The starting design is a nanobody that sits against a DUF1176 domain-containing protein from Alphaproteobacteria. Its CDR3 loop lies across a largely hydrophobic, aromatic surface, while CDR1, CDR2 and several framework residues add contacts around it. All structures and outcomes here are computed rather than measured, with each effect judged by comparing how predicted interfaces score.

The target's sequence is MRVIPSLILTLSLATPALAQTEPPLDNTEVPSQFIDDRSSPERVVTSLYNAIDRREYLRGWSYFAPDTAPDYDTFRDGYETTEKVELRLGEVHSEGAAGSVYSLVPVALRATDADGTETVFAGCYRLTQVQPAAQDTPPFRPIQIDEGKLDPSDQPFDQAMGTCDEP

The nanobody starts as QVQLQESGGGLVQPGGSLRLSCAASGDISNLFAAGWYRQSPGKQRELVATITSSGRTDHVYSVKGRFTISRENAKNAWYLQMNSLKPEDTGVYYCHAFFRLGSFSWGQGTQVTVSS

Folding the sequences together gives this model.
Amino acid sequence: MRVIPSLILTLSLATPALAQTEPPLDNTEVPSQFIDDRSSPERVVTSLYNAIDRREYLRGWSYFAPDTAPDYDTFRDGYETTEKVELRLGEVHSEGAAGSVYSLVPVALRATDADGTETVFAGCYRLTQVQPAAQDTPPFRPIQIDEGKLDPSDQPFDQAMGTCDEP
Amino acid sequence: QVQLQESGGGLVQPGGSLRLSCAASGDISNLFAAGWYRQSPGKQRELVATITSSGRTDHVYSVKGRFTISRENAKNAWYLQMNSLKPEDTGVYYCHAFFRLGSFSWGQGTQVTVSS
């Protein structure tokens, strides 16, 4: 009695499982993470430096209010020598007035240049949110940065933090 | 904190000249670019001229050959020499400082009016 082994050899091309590097939620890590989050003042600031650290300068520029940002070419060129930016946030304070929310976001930054030089900065960002429910005329105005004041700091990055002036 | 103060605006006849000055107070050691912007009535603020920390200058096409931006590092100041002024040059002129890492300052503006 003949036994016929029908062996169908299916070559399965095993797709190598590429390690999916999911970046951390904060933007102080390796710049493979994409973060574009406009849901709060602190997330806008986080998204700004996420964009800068990823070299996505047009996205970074888009977080600024139109009348306060420099022209795009000047903005982009200001980061030309910057290889890495690390962000720390301080305590955010917000105050509502006349259908808007104004927020002060204390920051500390560490910038690493192409030559490896590190510089620490501390300061404050102001952001404005015109309440979405109060907007009925184009264009829609998202949460935007309308002031940014940073100074060099002699403190180590893990100790540096800006102070926001309040009344 | 860096604060900017403009001076030198005013009323001038067509063909006249003005020199705008911007004085910066505070530490500008990380200044990347200084500039002048203007806003005409009913229009958005527009770039006029920039000067970078390396000394590279750019001027918008409508002012090339008439306006010259310059910088005086010893005084923490920059200037806009405006020659051959036209009525279209009328507006509020703002000085601007852009620093590495995205901080910036605006002046309060100075009025320039060109009319016969």

Numbering runs sequentially along each chain, without an antibody scheme. Each candidate is built on the best design so far, called the reference, and compared with it.

What happens with glycine in place of Asn30, a CDR1 residue that rests against the target's Phe121? The candidate scores below the reference. Glycine makes no lasting contact, the binder's His96 leaves target Pro70, and binder Asp58 comes near the similarly charged target Asp71. Lost packing and a looser loop may both contribute.

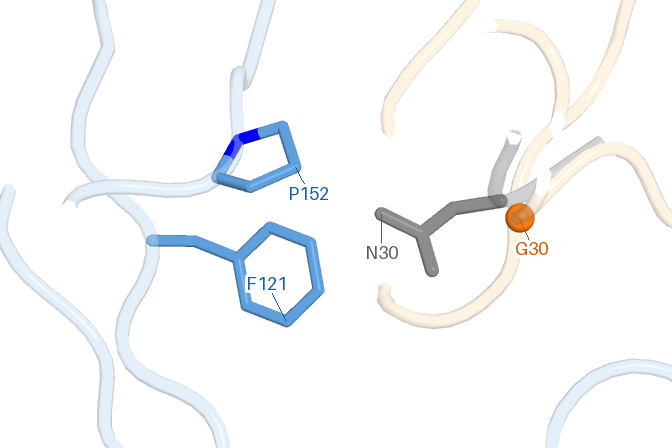
Glycine in place of Asn30 near target Phe121 and Pro152, with the old side chain in gray, the new residue in orange and target residues in blue. Throughout, dashed lines are the polar contacts of just the one model drawn; only those that persist from model to model count as bonds in the text.

How does the design fare with methionine in place of Gly102, whose backbone in CDR3 hydrogen-bonds to the target's Tyr79? It scores below the reference. Methionine reaches target Phe64, Phe75, Tyr79 and Tyr125, but the backbones of binder residues 101 and 102 both lose their bonds to Tyr79. Fitting in a long side chain probably displaces the loop.

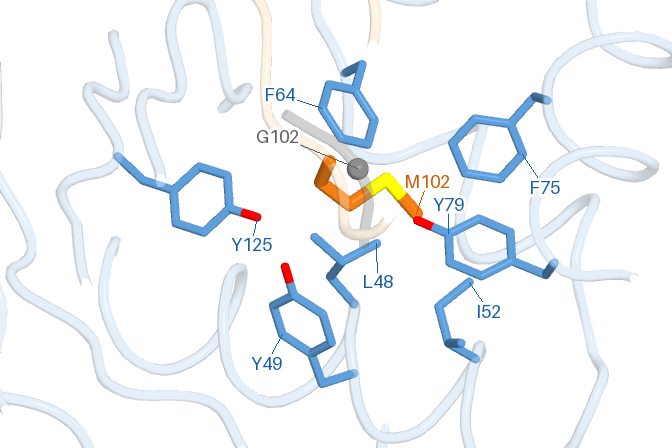
Methionine in place of Gly102, among target Phe64, Phe75, Tyr79 and Tyr125.

The binder's Phe98, also in CDR3, lies against target Pro70, Thr74 and Phe75. What does lysine in its place do? This candidate scores far below the reference, and the nanobody can no longer be placed reliably on the target. A likely cause is the cost of burying a charge against a mostly nonpolar patch.

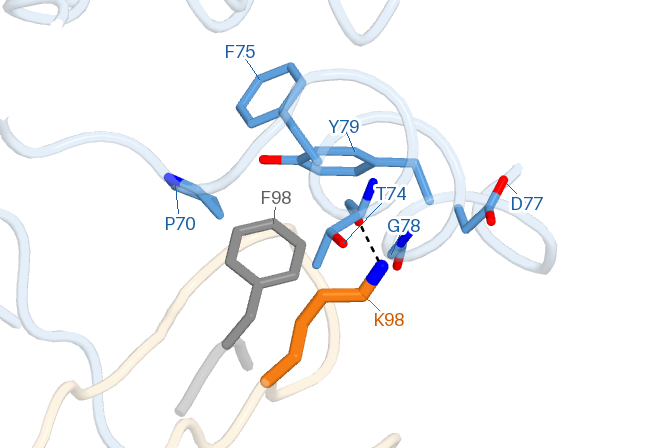
Lysine in place of Phe98, with target Pro70, Thr74 and Phe75.

And serine in place of Phe98, facing those same three residues? It scores above the reference and is carried forward. Serine only grazes target Pro70 and Thr74, but the binder's Phe104 trades its contact with Thr68 for Pro70 and Phe75, and binder Ser103 gains a hydrogen bond to the backbone of target Leu150. A small, neutral residue seems to leave room for the nearby ring to settle.

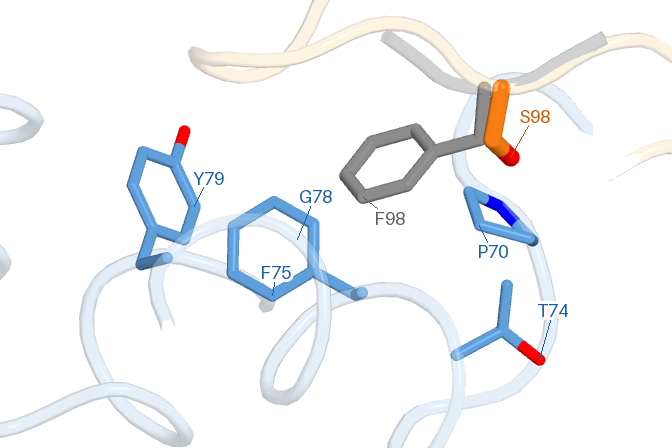
Serine in place of Phe98, beside target Pro70, Thr74 and Phe75.

The ring of Phe104 in CDR3 now nestles among target Phe64, Ala69, Pro70 and Phe75. What comes of leucine in its place? The result falls far below the reference, with no dependable arrangement of the two chains. Leucine is hydrophobic too, which suggests that this site calls for the size and flat face of a ring.

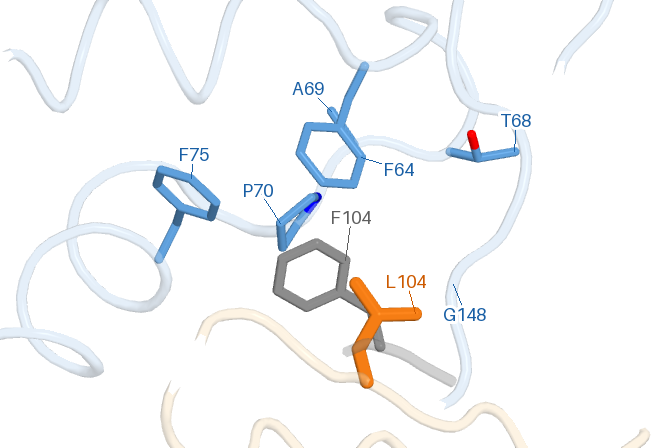
Leucine in place of Phe104, with target Phe64, Ala69, Pro70 and Phe75.

Over in CDR1, what about glutamine in place of Phe32, which covers the target's Asp77 and Gly78? The candidate scores far below the reference. Glutamine keeps only Gly78, while binder Asn30 loses target Pro152 and binder Phe104 loses target Phe75. A glycine leaves a helix's backbone exposed, and a broad ring may cover it better than a flexible polar chain.

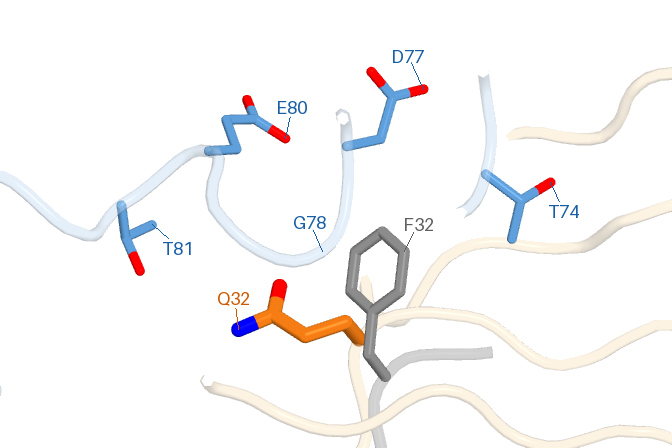
Glutamine in place of Phe32, near target Thr74, Asp77 and Gly78.

Ser103 in CDR3 hydrogen-bonds to the backbone of target Gly148 and Leu150, and also touches Leu150. How does histidine in its place compare? It scores below the reference. Histidine retains both interactions with Leu150 but drops the bond to Gly148, and the backbone of binder Leu101 loses its bond to target Tyr125. Serine's small hydroxyl probably fits more neatly along this strand.

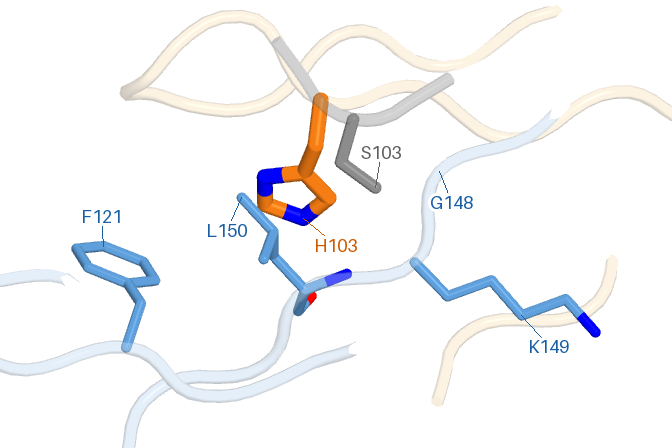
Histidine in place of Ser103, alongside target Gly148, Lys149 and Leu150.

What is the effect of lysine in place of Ser105, a CDR3 residue with no regular partner on the target? The candidate lands below the reference, even though lysine forms a salt bridge with target Glu147. The contacts do not explain this, although exposed salt bridges often gain little over the same charges in water.

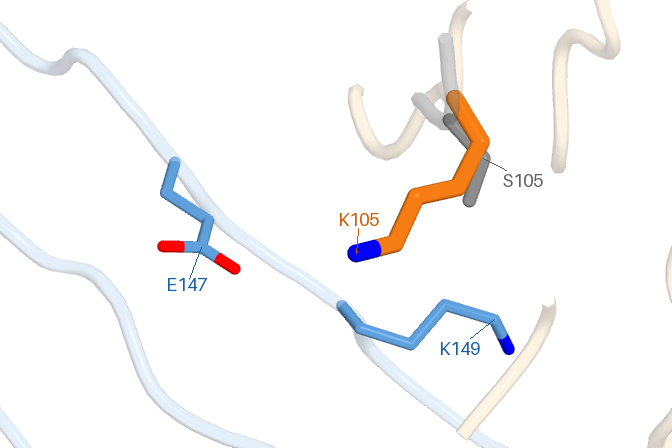
Lysine in place of Ser105, with target Glu147 and Lys149.

How about phenylalanine in place of Gly102, with its backbone bond to target Tyr79? This scores below the reference. The bond survives, and the ring meets target Leu48, Tyr49, Ile52, Phe64, Phe75, Tyr79 and Tyr125, while binder Phe32 slips off target Asp77. The pocket appears to admit the ring only at some cost to the surrounding fit.

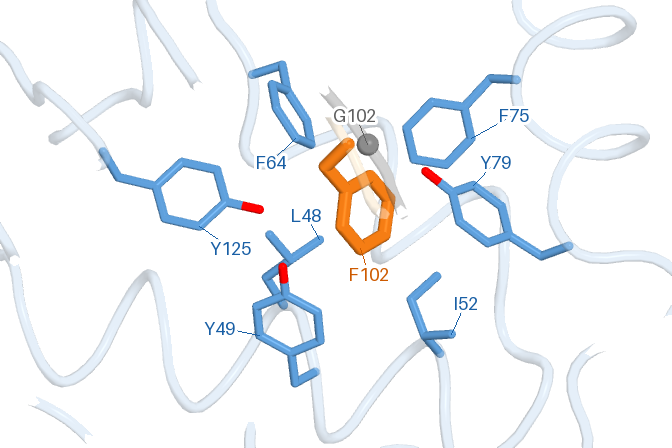
Phenylalanine in place of Gly102, surrounded by target Leu48, Tyr49, Ile52, Phe64, Phe75, Tyr79 and Tyr125.

What does tyrosine in place of Gly102 do at that same spot beside target Tyr79? It scores far below the reference. Tyrosine touches target Phe75 and Tyr79 without the backbone bond, and binder Leu101 loses its backbone bonds to target Tyr49 and Tyr125. A bulky ring tipped with a hydroxyl is presumably harder still to accommodate.

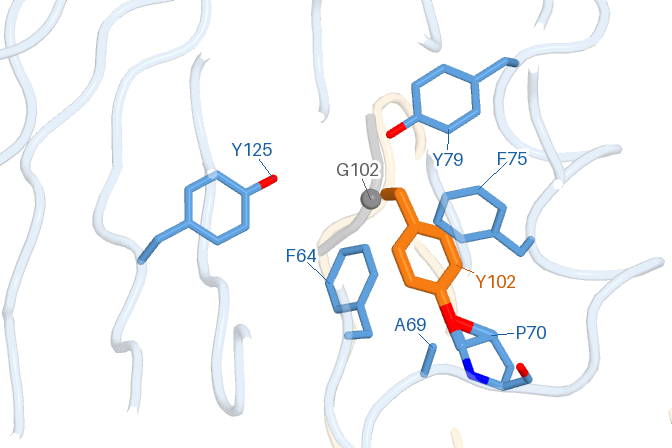
Tyrosine in place of Gly102, near target Phe64, Phe75, Tyr79 and Tyr125.

What follows from combining valine in place of Phe32, glycine in place of Arg100 and glycine in place of Phe104? In the reference, Phe32 covers target Asp77 and Gly78, and Phe104 occupies the patch around target Phe64 and Pro70. Arg100, in CDR3, has a hydrogen bond to target Thr82 and a salt bridge to Asp113. The combination scores far below the reference and yields no trustworthy placement. Removing so much contact surface is the likely reason, though the blame cannot be divided among the edits.

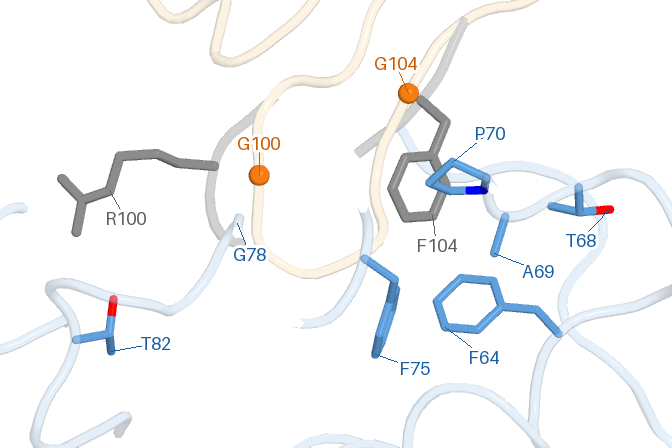
Glycines in place of Phe104 and Arg100, laid onto the reference's pose, with target Phe64, Pro70, Phe75 and Thr82.

How does tyrosine in place of Phe104 do against target Phe64, Ala69, Pro70 and Phe75? The candidate scores below the reference. Tyrosine touches the same residues, so the contacts alone give no explanation. Its hydroxyl may be poorly satisfied in these nonpolar surroundings.

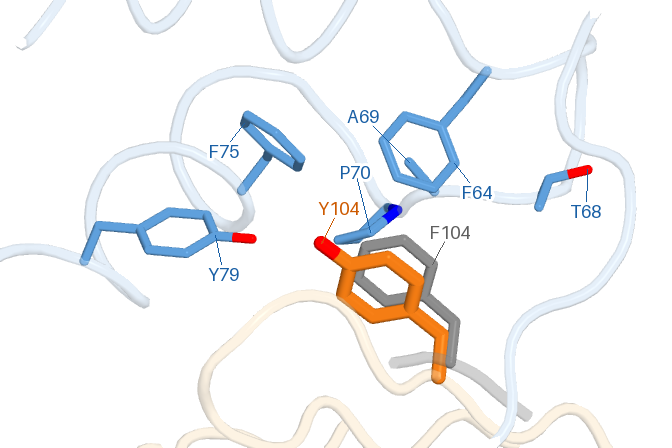
Tyrosine in place of Phe104, among target Phe64, Ala69, Pro70 and Phe75.

Leu101 in CDR3 leans on target Tyr79, Leu109, Ala111 and Phe121, and its backbone bonds to Tyr49 and Tyr125. What happens with glycine in its place? The design drops far below the reference, and its position on the target becomes uncertain. Losing the whole side chain removes packing, and two consecutive glycines may leave the loop too floppy.

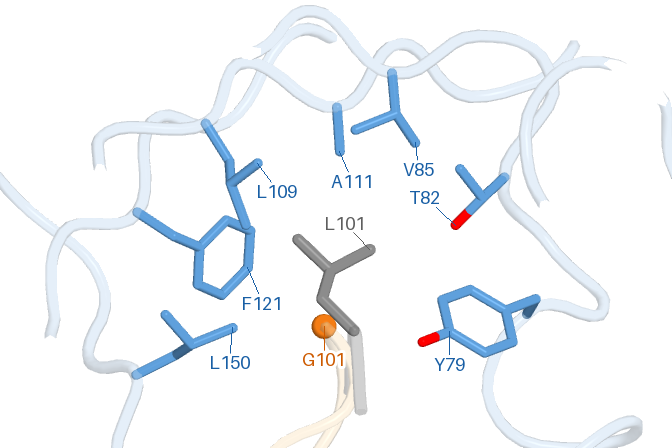
Glycine in place of Leu101, laid onto the reference's pose, with target Tyr79, Leu109, Ala111 and Phe121.

What about aspartate in place of Ser54, lysine in place of Arg100 and proline in place of Gly102, all together? Ser54, in CDR2, has no consistent contact, Arg100 engages target Thr82 and Asp113, and Gly102 bonds to target Tyr79. The candidate scores above the reference, and all three edits are kept.

Proline tucks against target Leu48, Tyr49, Ile52, Phe64 and Tyr79, with a backbone bond to Tyr125. Asp54 stays clear of the target, and Lys100 only brushes it. The binder's Phe99 gains a backbone bond to target Tyr79, while Leu101 gives up its bonds to target Tyr49 and Tyr125 and reaches Leu150. A compact proline plausibly fills the pocket while stiffening the loop, but no candidate isolates its contribution.

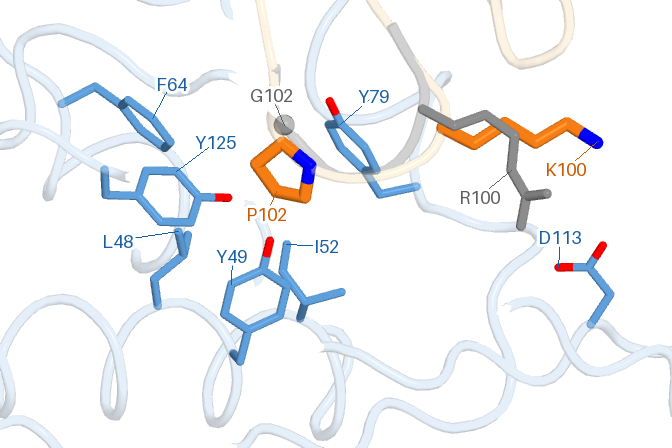
Proline in place of Gly102 and lysine in place of Arg100, with target Tyr49, Ile52, Tyr79, Asp113 and Tyr125.

On this new reference, how does histidine in place of Phe104 fare, where the ring still meets target Phe64, Ala69, Pro70 and Phe75? It scores far below, and no convincing complex emerges. Histidine is aromatic but smaller and more polar, so a flat ring alone seems insufficient for this patch.

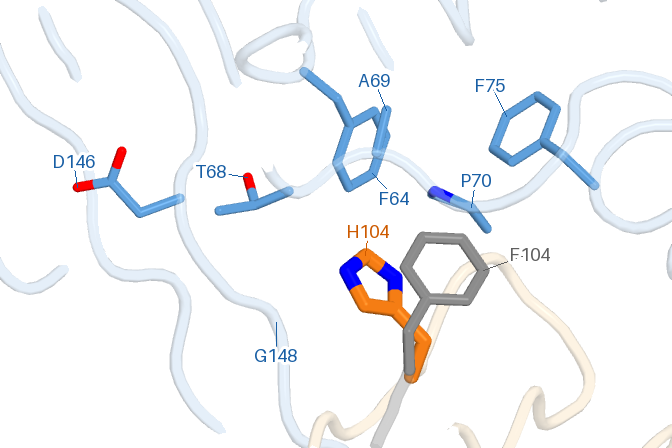
Histidine in place of Phe104, with target Phe64, Ala69, Pro70 and Phe75.

What does threonine in place of Ile28 do, at a CDR1 position with no persistent target contact? The candidate scores about level with the reference and is not carried forward. Threonine also stays out of the interface, which probably explains the indifference. A new backbone bond from binder Gln1 to target Asp151 brings no evident benefit.

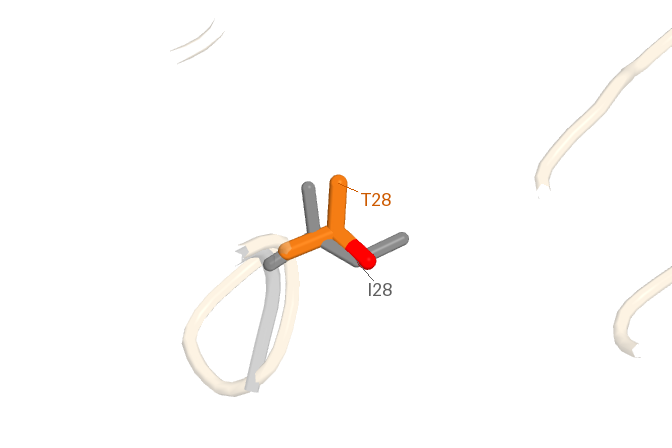
Threonine in place of Ile28, with no target residue near enough to draw.

And aspartate in place of Phe32, the ring lying over target Asp77 and Gly78? This one scores far below the reference, leaving the docking unresolved. The edit removes the ring and would put a negative charge beside Asp77, so repulsion may compound the lost packing.

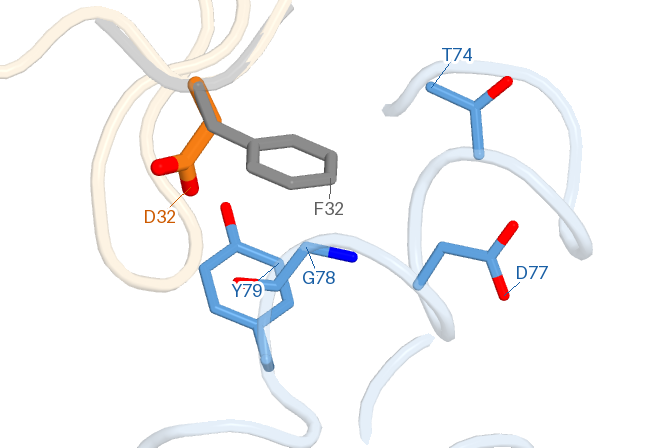
Aspartate in place of Phe32, laid onto the reference's pose, with target Thr74, Asp77, Gly78 and Tyr79.

The binder's Leu101 now touches target Leu109, Ala111, Phe121 and Leu150, with a backbone bond to Tyr79. What comes of alanine in its place? The candidate scores above the reference and replaces it. Alanine keeps Phe121 and Leu150, binder Lys100 gains hydrogen bonds to target Thr81 and the backbone of Gly78, and binder Phe32 shifts from target Asp77 to Tyr79. The smaller side chain may let the loop reseat while retaining packing and backbone restraint that glycine lacks. Glycine was tried before Pro102 arrived, however, so that comparison is imperfect.

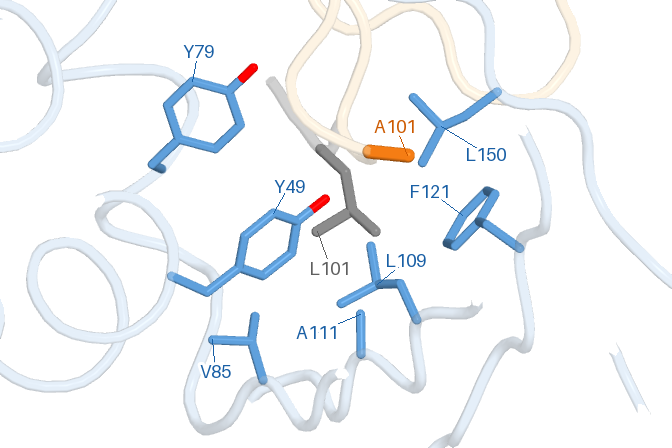
Alanine in place of Leu101, near target Leu109, Ala111, Phe121 and Leu150.

This is the best design overall, and it scores far above the start, with a confidently predicted interface. It carries aspartate in place of Ser54, serine in place of Phe98, lysine in place of Arg100, alanine in place of Leu101 and proline in place of Gly102.

Its sequence is QVQLQESGGGLVQPGGSLRLSCAASGDISNLFAAGWYRQSPGKQRELVATITSDGRTDHVYSVKGRFTISRENAKNAWYLQMNSLKPEDTGVYYCHASFKAPSFSWGQGTQVTVSS

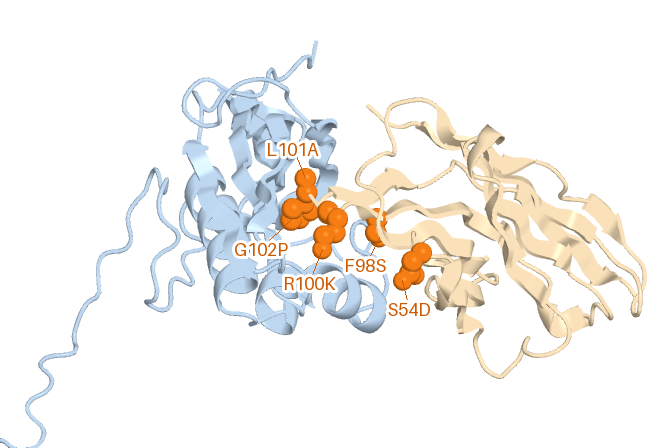
The final complex, with the target in pale blue, the binder in pale orange and side chains that differ from the start as orange spheres.

Against this target, the predictions favor two phenylalanines and a CDR3 with compact side chains. The binder's Phe104 suits the patch formed by target Phe64, Ala69, Pro70 and Phe75, where tyrosine does worse and leucine and histidine far worse. Binder Phe32 covers the target helix around Gly78, where glutamine and aspartate are both costly. Framework residues Tyr37, Arg45 and Trp106 hydrogen-bond to the target loop from Asp67 to Asp71 in both the starting and final designs, though no edit tests them.

Within CDR3, the favored pattern is a small neutral residue at 98, alanine at 101 and serine at 103, along with lysine at 100 and proline at 102, whose separate effects are unknown. The predictions argue against lysine at 98 or 105, glycine at 30 or 101, and long or aromatic side chains at 102. An added contact is worth judging by what it does to its neighbors, since the designs favored here keep the phenylalanines seated and the loop's backbone hydrogen-bonded to the target's tyrosines.